Researcher: Here are the two sequences we are working from.
Target, an NAD-binding protein from Staphylococcus, possibly only one domain of it: MLNLKPFNIQFMDAPVSGGEPMALEGRLSIMVGGEKQDFEKVLPLFQTMGENIVHFGESGTGSAAKLANQIIVSINLAGLSEACVYASKSGIDLNKLFEAISGGLAGSAVMDAKMPSIIERNFEPGGKIETNFKDLGNIQHSANALGVPLPVTNIVKEVFSSEVANGNSKKDHSYIIDFFEKMANHRV
Starting binder, a 65-residue minibinder: MTSEEELLESFKALAKDVKDFLKQGYDSVDLRIRFEDDDGGSPSPLTVTVRTDDGKEVVFKFVRR

Co-folded model of the target and the binder:
């Protein structure tokens, strides 16, 4: 007698984000896709590592939420990089700029993590350019299948593509500032 | 120690390994969690796969005692 029930094989996707700082404090962000009853069963696992635990829906929706997050991260990084070049060429002290804007609407976790490293020109990875480039490709494929236009994301993907083509794929993703520096003929 | 307490300790062990990956400089990891019915032939009701951005993978199996 066969006991296999196809719908009894269930899985959840749960991207876990926040890096070392959130990991140390047990405050990771967890984006969950899967059946609700399965989410409830493993909620104690998520609670051992994270504080912001969100159930989005069916299997795959956690991964989709991660891709949406990576759109914002990549765009924020490009915006930060472009702004740093502008401000630096204008004669603005970037440490003072960081203090002035990090708590306002321009502020982000990306700025907090990467602006100091940019100022020090420390591009040891972190997250590598090649990782963002791979994620942006996945985002583009998914958006095409869904019929979702991503004009800003597509521009930013070309910035990462340029750095990959120039042999910078293994550098920290904040090194995309190199693209903007070359365009402006100015190093921060 | 109850079965629930044993599961929680196993979850804490998995959580430690996730945190160790993040301390190595990964911003995130992807968890994939599979459930199997206990149909008399499978000792593992829960499997968790942890995957990094660069494709490293660790698999945890939680067995019933």
């Amino acid at each position: 007698m066969l006991n296999l029930k196809p719908f009894n094989i269930q899985f959840m996707d749960a991207p876990v984000s926040g890096g070392e700082p959130m990991a140390l404090e047990g405050r990771l962000s967890i984006m969950v896709g899967g059946e609700k009853q399965d989410f409830e069963k493993v909620l104690p696992l998520f609670q051992t590592m994270g504080e912001n635990i969100v159930h989005f829906g069916e299997s795959g929706t956690g991964s989709a939420a991660k891709l949406a997050n990576q759109i914002i991260v990549s765009i924020n990084l490009a915006g930060l990089s472009e702004a740093c070049v502008y401000a630096s060429k204008s004669g603005i002290d970037l440490n003072k700029l960081f203090e002035a804007i990090s708590g306002g609407l321009a502020g982000s976790a990306v700025m907090d993590a990467k602006m100091p490293s940019i100022i020090e020109r420390n591009f040891e990875p972190g997250g590598k350019i090649e990782t963002n480039f791979k994620d942006l490709g996945n985002i583009q494929h998914s958006a095409n299948a869904l019929g979702v236009p991503l004009p800003v994301t597509n521009i930013v993907k070309e910035v990462f593509s340029s750095e990959v083509a120039n042999g910078n794929s293994k550098k920290d993703h904040s090194y995309i500032i190199d693209f903007f520096e070359k365009m402006a003929n100015h190093r921060v | 120690m109850t079965s629930e307490e044993e599961l929680l300790e196993s979850f804490k062990a998995l959580a430690k390994d996730v945190k160790d990956f993040l301390k190595q400089g990964y911003d995130s990891v992807d968890l994939r969690i599979r459930f199997e019915d206990d149909d008399g032939g499978s000792p593992s009701p829960l499997t968790v796969t942890v995957r990094t951005d660069d494709g490293k993978e660790v698999v945890f199996k939680f067995v019933r005692r």
Where does the binder sit?

Modeller: On two surfaces. Its first helix lies over target helices, with F11 and L14 near target L45, A15 and V18 near target M49, and L22 near target A23 and L28. Its first strand runs beside a target strand, and V29, L31, I33 and F35 form backbone hydrogen bonds with target V16, A14, M12 and Q10. D30 makes a salt bridge with target K66. Nothing here was measured in a laboratory: structures, rankings and binding effects are all computational predictions.

Researcher: The first variant is R32K + R34K. R32 lies against target F11, and R34 only grazes target I9, Q10 and F11. What happens?

Modeller: It ranks level with the working design, which stays as it is. K32 and K34 both rest against target F11. Lysine keeps arginine's positive charge, which may be why so little changes.

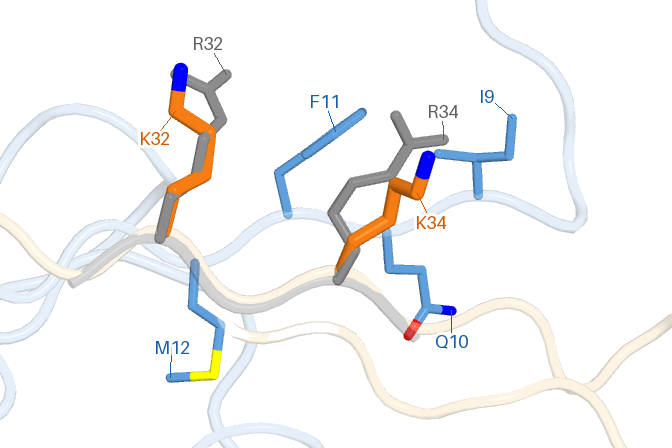
R32K and R34K beside target I9, Q10, F11 and M12, with the old side chains gray, the new ones orange and the target's residues blue. Dashes in these pictures mark polar contacts in a single prediction; the description keeps to bonds found in a majority of the models.

Researcher: Next, F11E + R34E + G40E. F11 sits on target P44 and L45, R34 grazes the target strand, and G40 has no steady contact.

Modeller: No real difference by the score, so the working design is kept. E11 still lies along target L45 but loses P44, while E34 grazes the same residues as before and E40 touches nothing steadily. L14 gains target M49, and F35 loses target K41. Perhaps the helix's contact here is loose enough to accept a charge, though the three mutations are not separated.

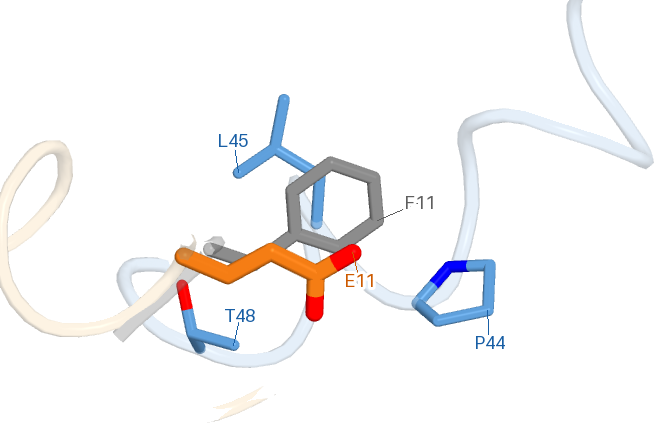
F11E beside target P44, L45 and T48.

Researcher: Then Y26N + L31N + R32L. Y26 grazes target G19. L31 pairs with the backbone of target A14 and lies against A14 and V16. R32 covers target F11.

Modeller: This variant is computed to be strongly unfavorable, and the working design stands. The model places it without confidence, so no new contacts can be read. Polar asparagine probably suits the hydrophobic spot at 31 poorly, but any of the three could be to blame.

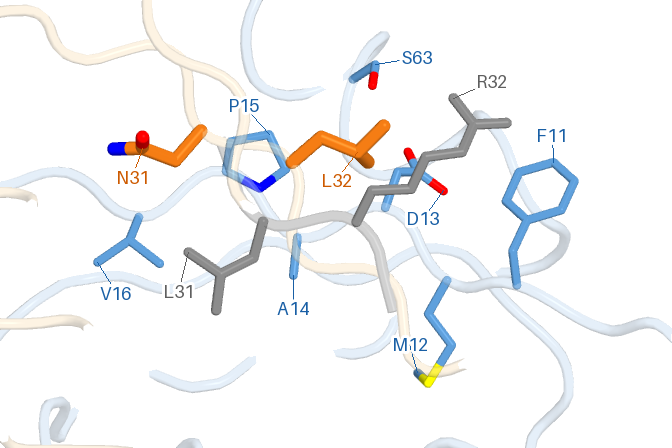
L31N and R32L, laid onto the earlier design's pose, near target F11, A14 and V16.

Researcher: What about a gentler change at 31, in K19P + L31I? K19 rests on target A23 and M49, and L31 is as before.

Modeller: It ranks far lower, again without a reliable pose, and is not carried forward. Proline tends to disrupt a helix, and K19 is in one, so that is a likely contributor. The pair leaves the effect of L31I open.

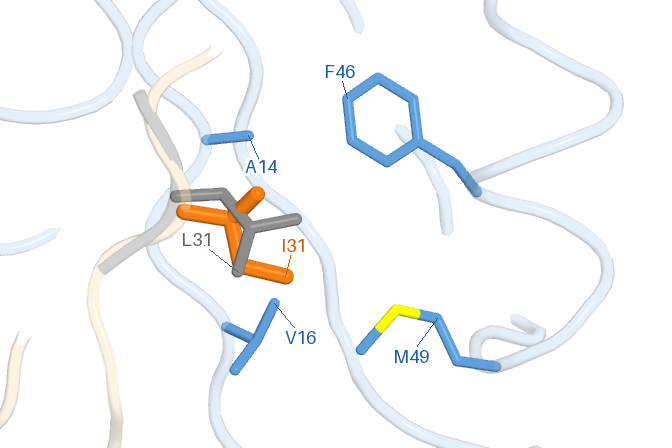
L31I beside target A14, V16, F46 and M49.

Researcher: Now I33G + D37T. I33 pairs with the backbone of target M12 and sits against V42 and F46; D37 has no steady contact.

Modeller: Much inferior by the score, so the working design is unchanged. The new arrangement can't be trusted in detail. Glycine has no side chain to offer target V42 and F46, which probably matters, though D37T changes at the same time.

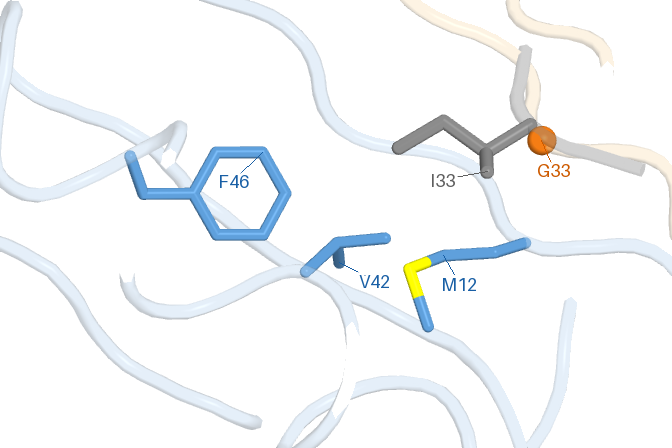
I33G beside target M12, V42 and F46.

Researcher: L22F + D37F is next. L22 lies against target G19, A23 and L28, and D37 still touches nothing steadily.

Modeller: This one ranks higher and becomes the working design. F22 keeps those contacts and adds target V16 and S17. F37 forms a backbone hydrogen bond with target N8 and lies on Q10. D53's backbone also bonds to target K134, while D27 loses its backbone bond with G19. The larger hydrophobic side chains likely cover more of the target, but the gain belongs to the pair.

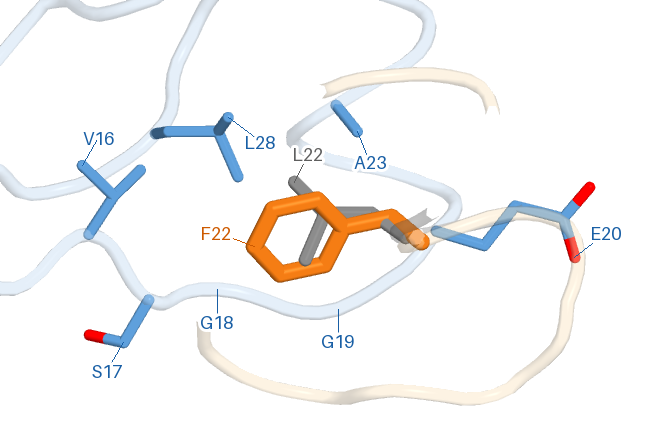
L22F beside target V16, G19, A23 and L28.

Researcher: On that design, F35V + S44T. F35 pairs with the backbone of target Q10 and touches Q10, M12, D38 and V42. S44 has no steady contact.

Modeller: The change is expected to hurt, and it is dropped. V35 keeps the backbone pairing but loses the side-chain contacts, probably because valine is smaller. D53 also loses its bonds to target T131 and K134, while D27 regains G19. T44 still touches nothing, but the variant doesn't isolate either mutation.

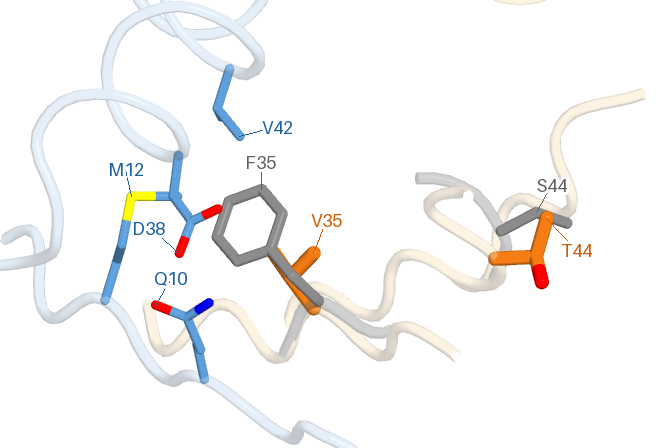
F35V and S44T, with target Q10, M12, D38 and V42 drawn.

Researcher: And L31F + F35Y? L31 still pairs with target A14 and lies against A14 and V16; F35 has the contacts just described.

Modeller: It ranks far lower, so the working design holds. Yet F31 keeps its old contacts and adds target L45 and M49, and Y35 hydrogen-bonds to D38 and reaches K41. F37 does lose target Q10, and K23 loses L24. The contacts alone don't explain so large a drop.

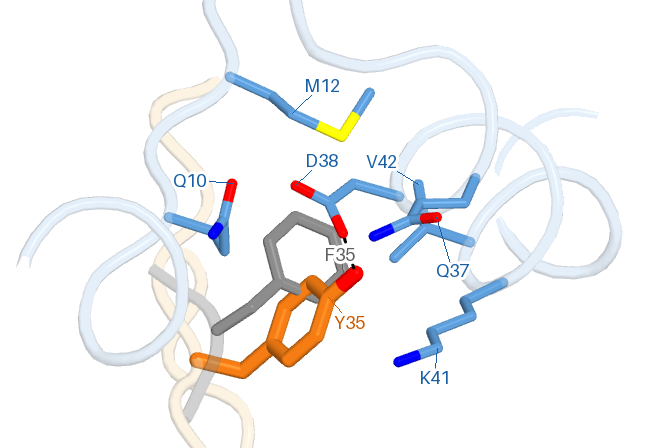
F35Y beside target Q10, D38, K41 and V42.

Researcher: V29T + I33V looks mild. V29 pairs with the backbone of target V16; I33 pairs with M12 and sits on M12 and F46.

Modeller: Even so, it is computed to be highly unfavorable, and the working design remains. There is no dependable pose to read. Threonine is more polar than valine, and valine is smaller than isoleucine, so a poorer hydrophobic fit is possible; which mutation matters is unresolved.

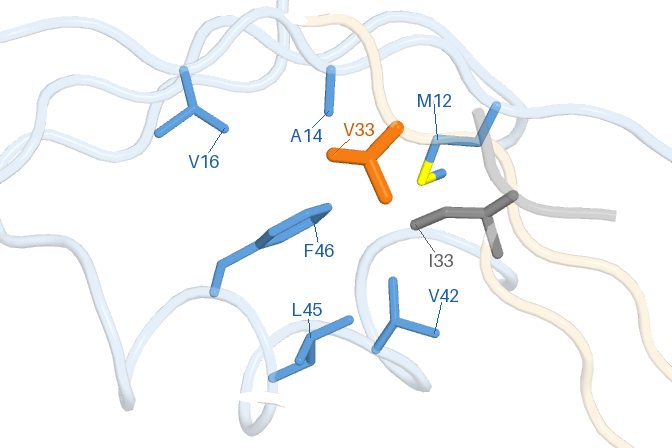
I33V, laid onto the earlier design's pose, near target M12, V42 and F46.

Researcher: K19P + S28D + E36R: K19 lies on target A23 and L24, S28 on S17, and E36 grazes N8 and I9.

Modeller: Far inferior by the score; nothing is carried forward. P19 only grazes target A23, D28 stays on S17, and R36 grazes N8 alone. A15 loses target M49, F22 loses S17 and I33 loses M12. Proline in the helix is again a plausible cause, alongside two changes of charge.

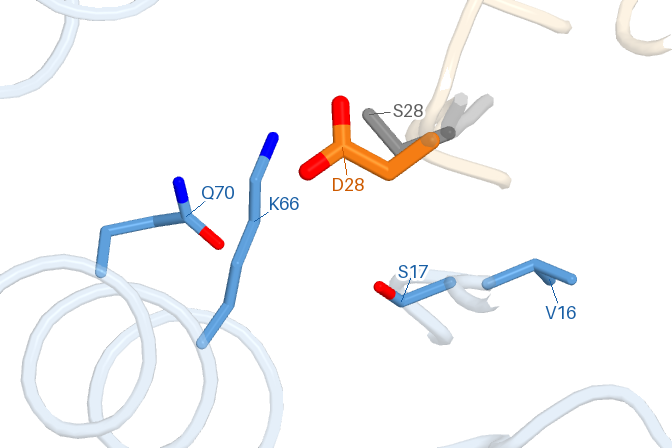
S28D beside target V16, S17, K66 and Q70.

Researcher: Then D27E + R34E + F35V. D27 pairs with the backbone of target G18, R34 lies on I9 and F11, and F35 is as before.

Modeller: The ranking barely moves, and the working design stays. E27 keeps the G18 pairing, gains a salt bridge with target K114 and bonds to the backbone of G127, but it also comes near the like charge of D172. E34 keeps only F11, and V35 keeps its backbone pairing and D38. Gains and losses may simply offset each other.

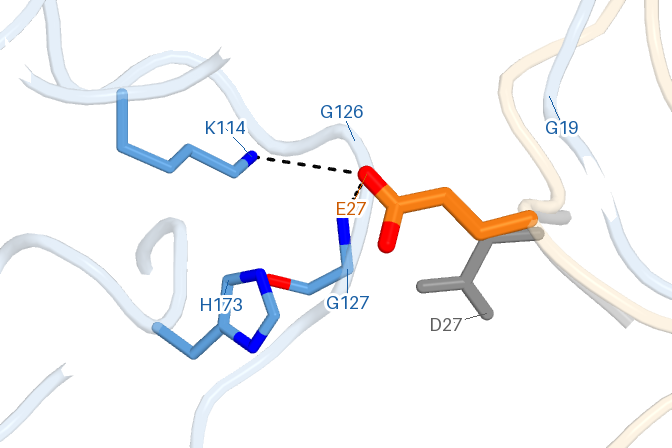
D27E beside target G19, K114, G126 and G127.

Researcher: F22G + S28P, where F22 covers target V16, S17, G19, A23 and L28, and S28 sits on S17?

Modeller: That is expected to hurt badly, so it is set aside. The predicted placement is unreliable. Glycine leaves no side chain to cover the target there, a likely part of the problem, though S28P may contribute.

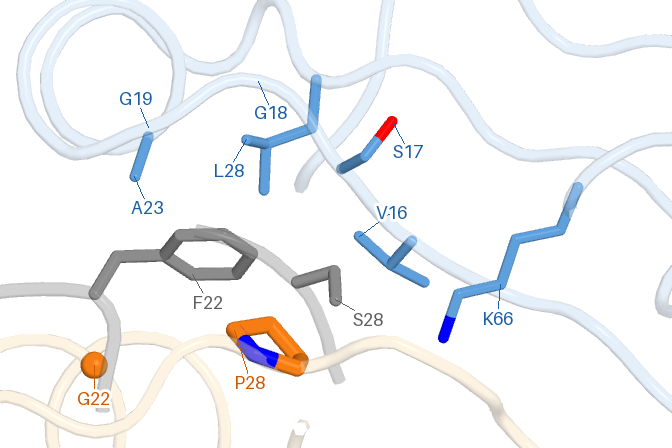
F22G and S28P, laid onto the earlier design's pose, near target V16, S17, A23 and L28.

Researcher: K12F + F22W + R34M goes larger at 22. K12 grazes target T48; F22 and R34 have the contacts already given.

Modeller: It ranks far below the working design, which is retained. Once more the pose is too uncertain to show contacts. Tryptophan may be too bulky for the space F22 fills, but three mutations together can't settle that.

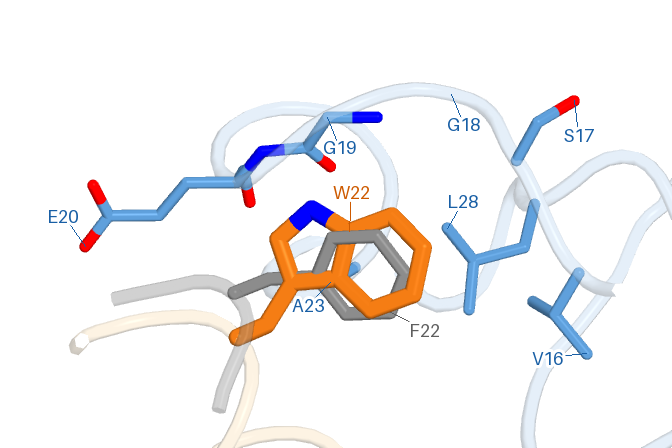
F22W beside target V16, G19, A23 and L28.

Researcher: F22M + F35V + R64I now. F22 and F35 are as before, and R64 has no steady target contact.

Modeller: This variant is superior by the score and becomes the working design. M22 keeps target V16, G19, A23 and L28, losing only S17. V35 keeps its backbone pairing and D38, I64 settles on K41, and D27 regains its pairing with G19. Methionine is hydrophobic and flexible, which may help it hold most of the old contacts. The credit is shared among the three.

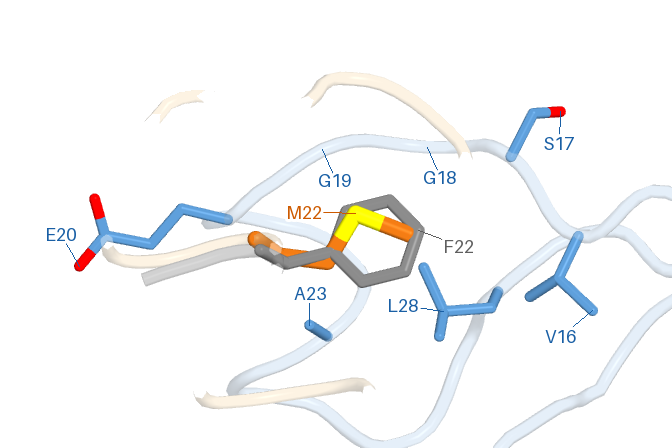
F22M beside target V16, G19, A23 and L28.

Researcher: D27E + V29I + I64N next. D27 pairs with the backbones of target G18 and G19, and its side chain bonds to the backbone of G127. V29 pairs with V16, and I64 lies on K41.

Modeller: It is computed to be very unfavorable, and the working design is kept. E27 loses the G127 bond, I29 keeps its pairing, and N64 loses K41. M22 also leaves target L28, and both I33 and L46 leave V42. Polar asparagine probably suits the spot on K41's side chain less well, but that alone need not account for the drop.

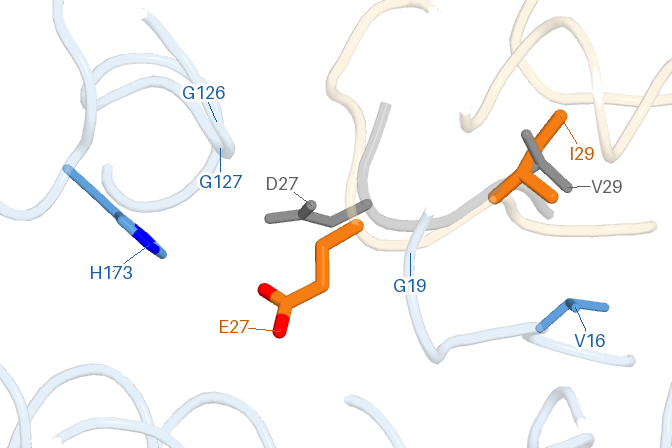
D27E and V29I beside target V16, G19, G126 and G127.

Researcher: D27E + V29G + L31W keeps E27 but changes its neighbors. L31 still pairs with target A14 and sits on A14 and V16.

Modeller: A large drop in rank, so it is rejected. The whole pose shifts. W31 now pairs with target V16 instead of A14, G29 only grazes its surroundings, and E27 loses its bonds. M22 loses V16 and L28, and D30 comes near the like charge of D135. Bulky tryptophan may force the shift, with flexible glycine perhaps adding to it.

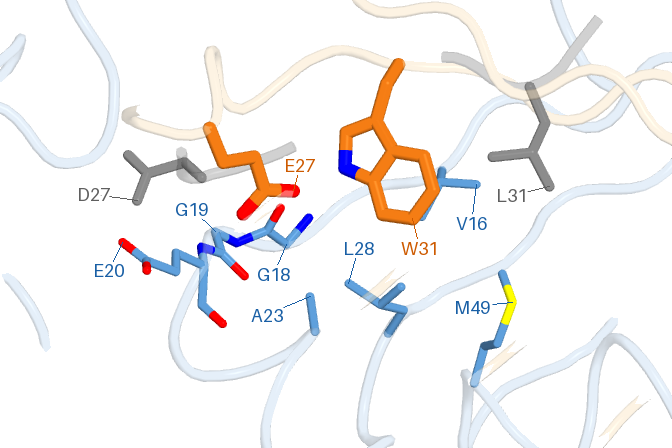
L31W and D27E, with the old binder laid onto the new pose, near target V16, G19, A23 and L28.

Researcher: Finally, L31H + E36K + F37E. L31 is unchanged, E36 grazes target N8 and I9, and F37 pairs with N8 and lies on N8 and Q10.

Modeller: It ranks far lower, with no pose worth interpreting, and the working design stands. Two hydrophobic side chains give way to polar or charged ones, a likely source of trouble, though not one assigned to a single position.

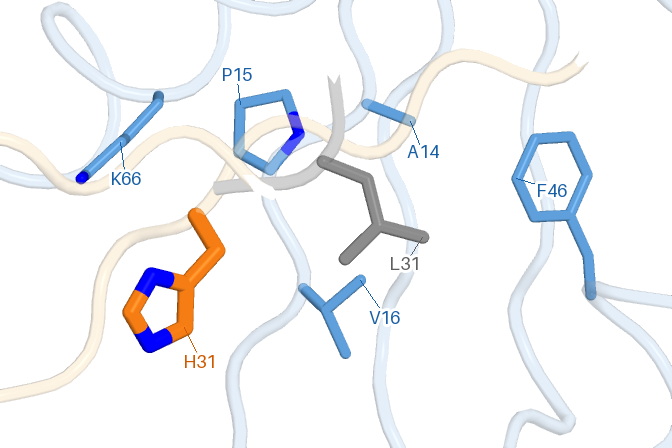
L31H, laid onto the earlier design's pose, near target A14, V16, F46 and K66.

Researcher: So which design is best overall?

Modeller: The one with L22M + F35V + D37F + R64I relative to the start. It ranks far higher than the starting design, and its predicted interface is confident.
Final binder: MTSEEELLESFKALAKDVKDFMKQGYDSVDLRIRVEFDDGGSPSPLTVTVRTDDGKEVVFKFVIR

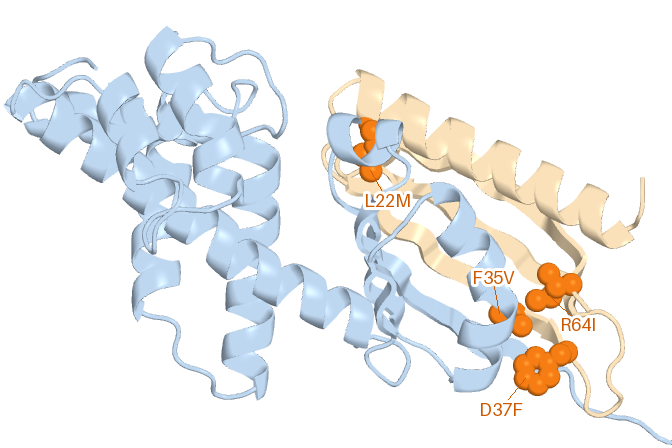
The whole final complex, with the target pale blue, the binder pale orange and the side chains that differ from the start as orange spheres.

Researcher: What does this target want from a binder?

Modeller: The predictions favor a strand that pairs along target N8 to V16, continuing to G18 and G19, with a helix over the neighboring target helices. V29, L31 and I33 are best left alone: every variant changing any of them falls far, even with similar hydrophobic residues, though always alongside other mutations.

At 22, a mid-sized hydrophobic side chain is favored. Phenylalanine and then methionine appear in the variants that improve, while glycine and tryptophan appear in ones that fall sharply. At 37, phenylalanine arrives with a gain, and threonine or glutamate with large losses. Isoleucine at 64 arrives with a gain too, and asparagine there with a loss.

Some positions look more forgiving. Lysine at 32, lysine or glutamate at 34 and glutamate at 11 all occur in variants that rank level. Valine at 35 has mixed company: one loss, one tie and one gain. D27E ties once and falls twice, so aspartate is the safer choice.

Avoid proline at 19, in the helix, and be wary of polar residues at 31. Keep D30 facing target K66; it was never mutated, so its value is inferred from the salt bridge alone. Most of these mutations were tried in company, so each lesson about a single position is a lead to test, not a settled rule.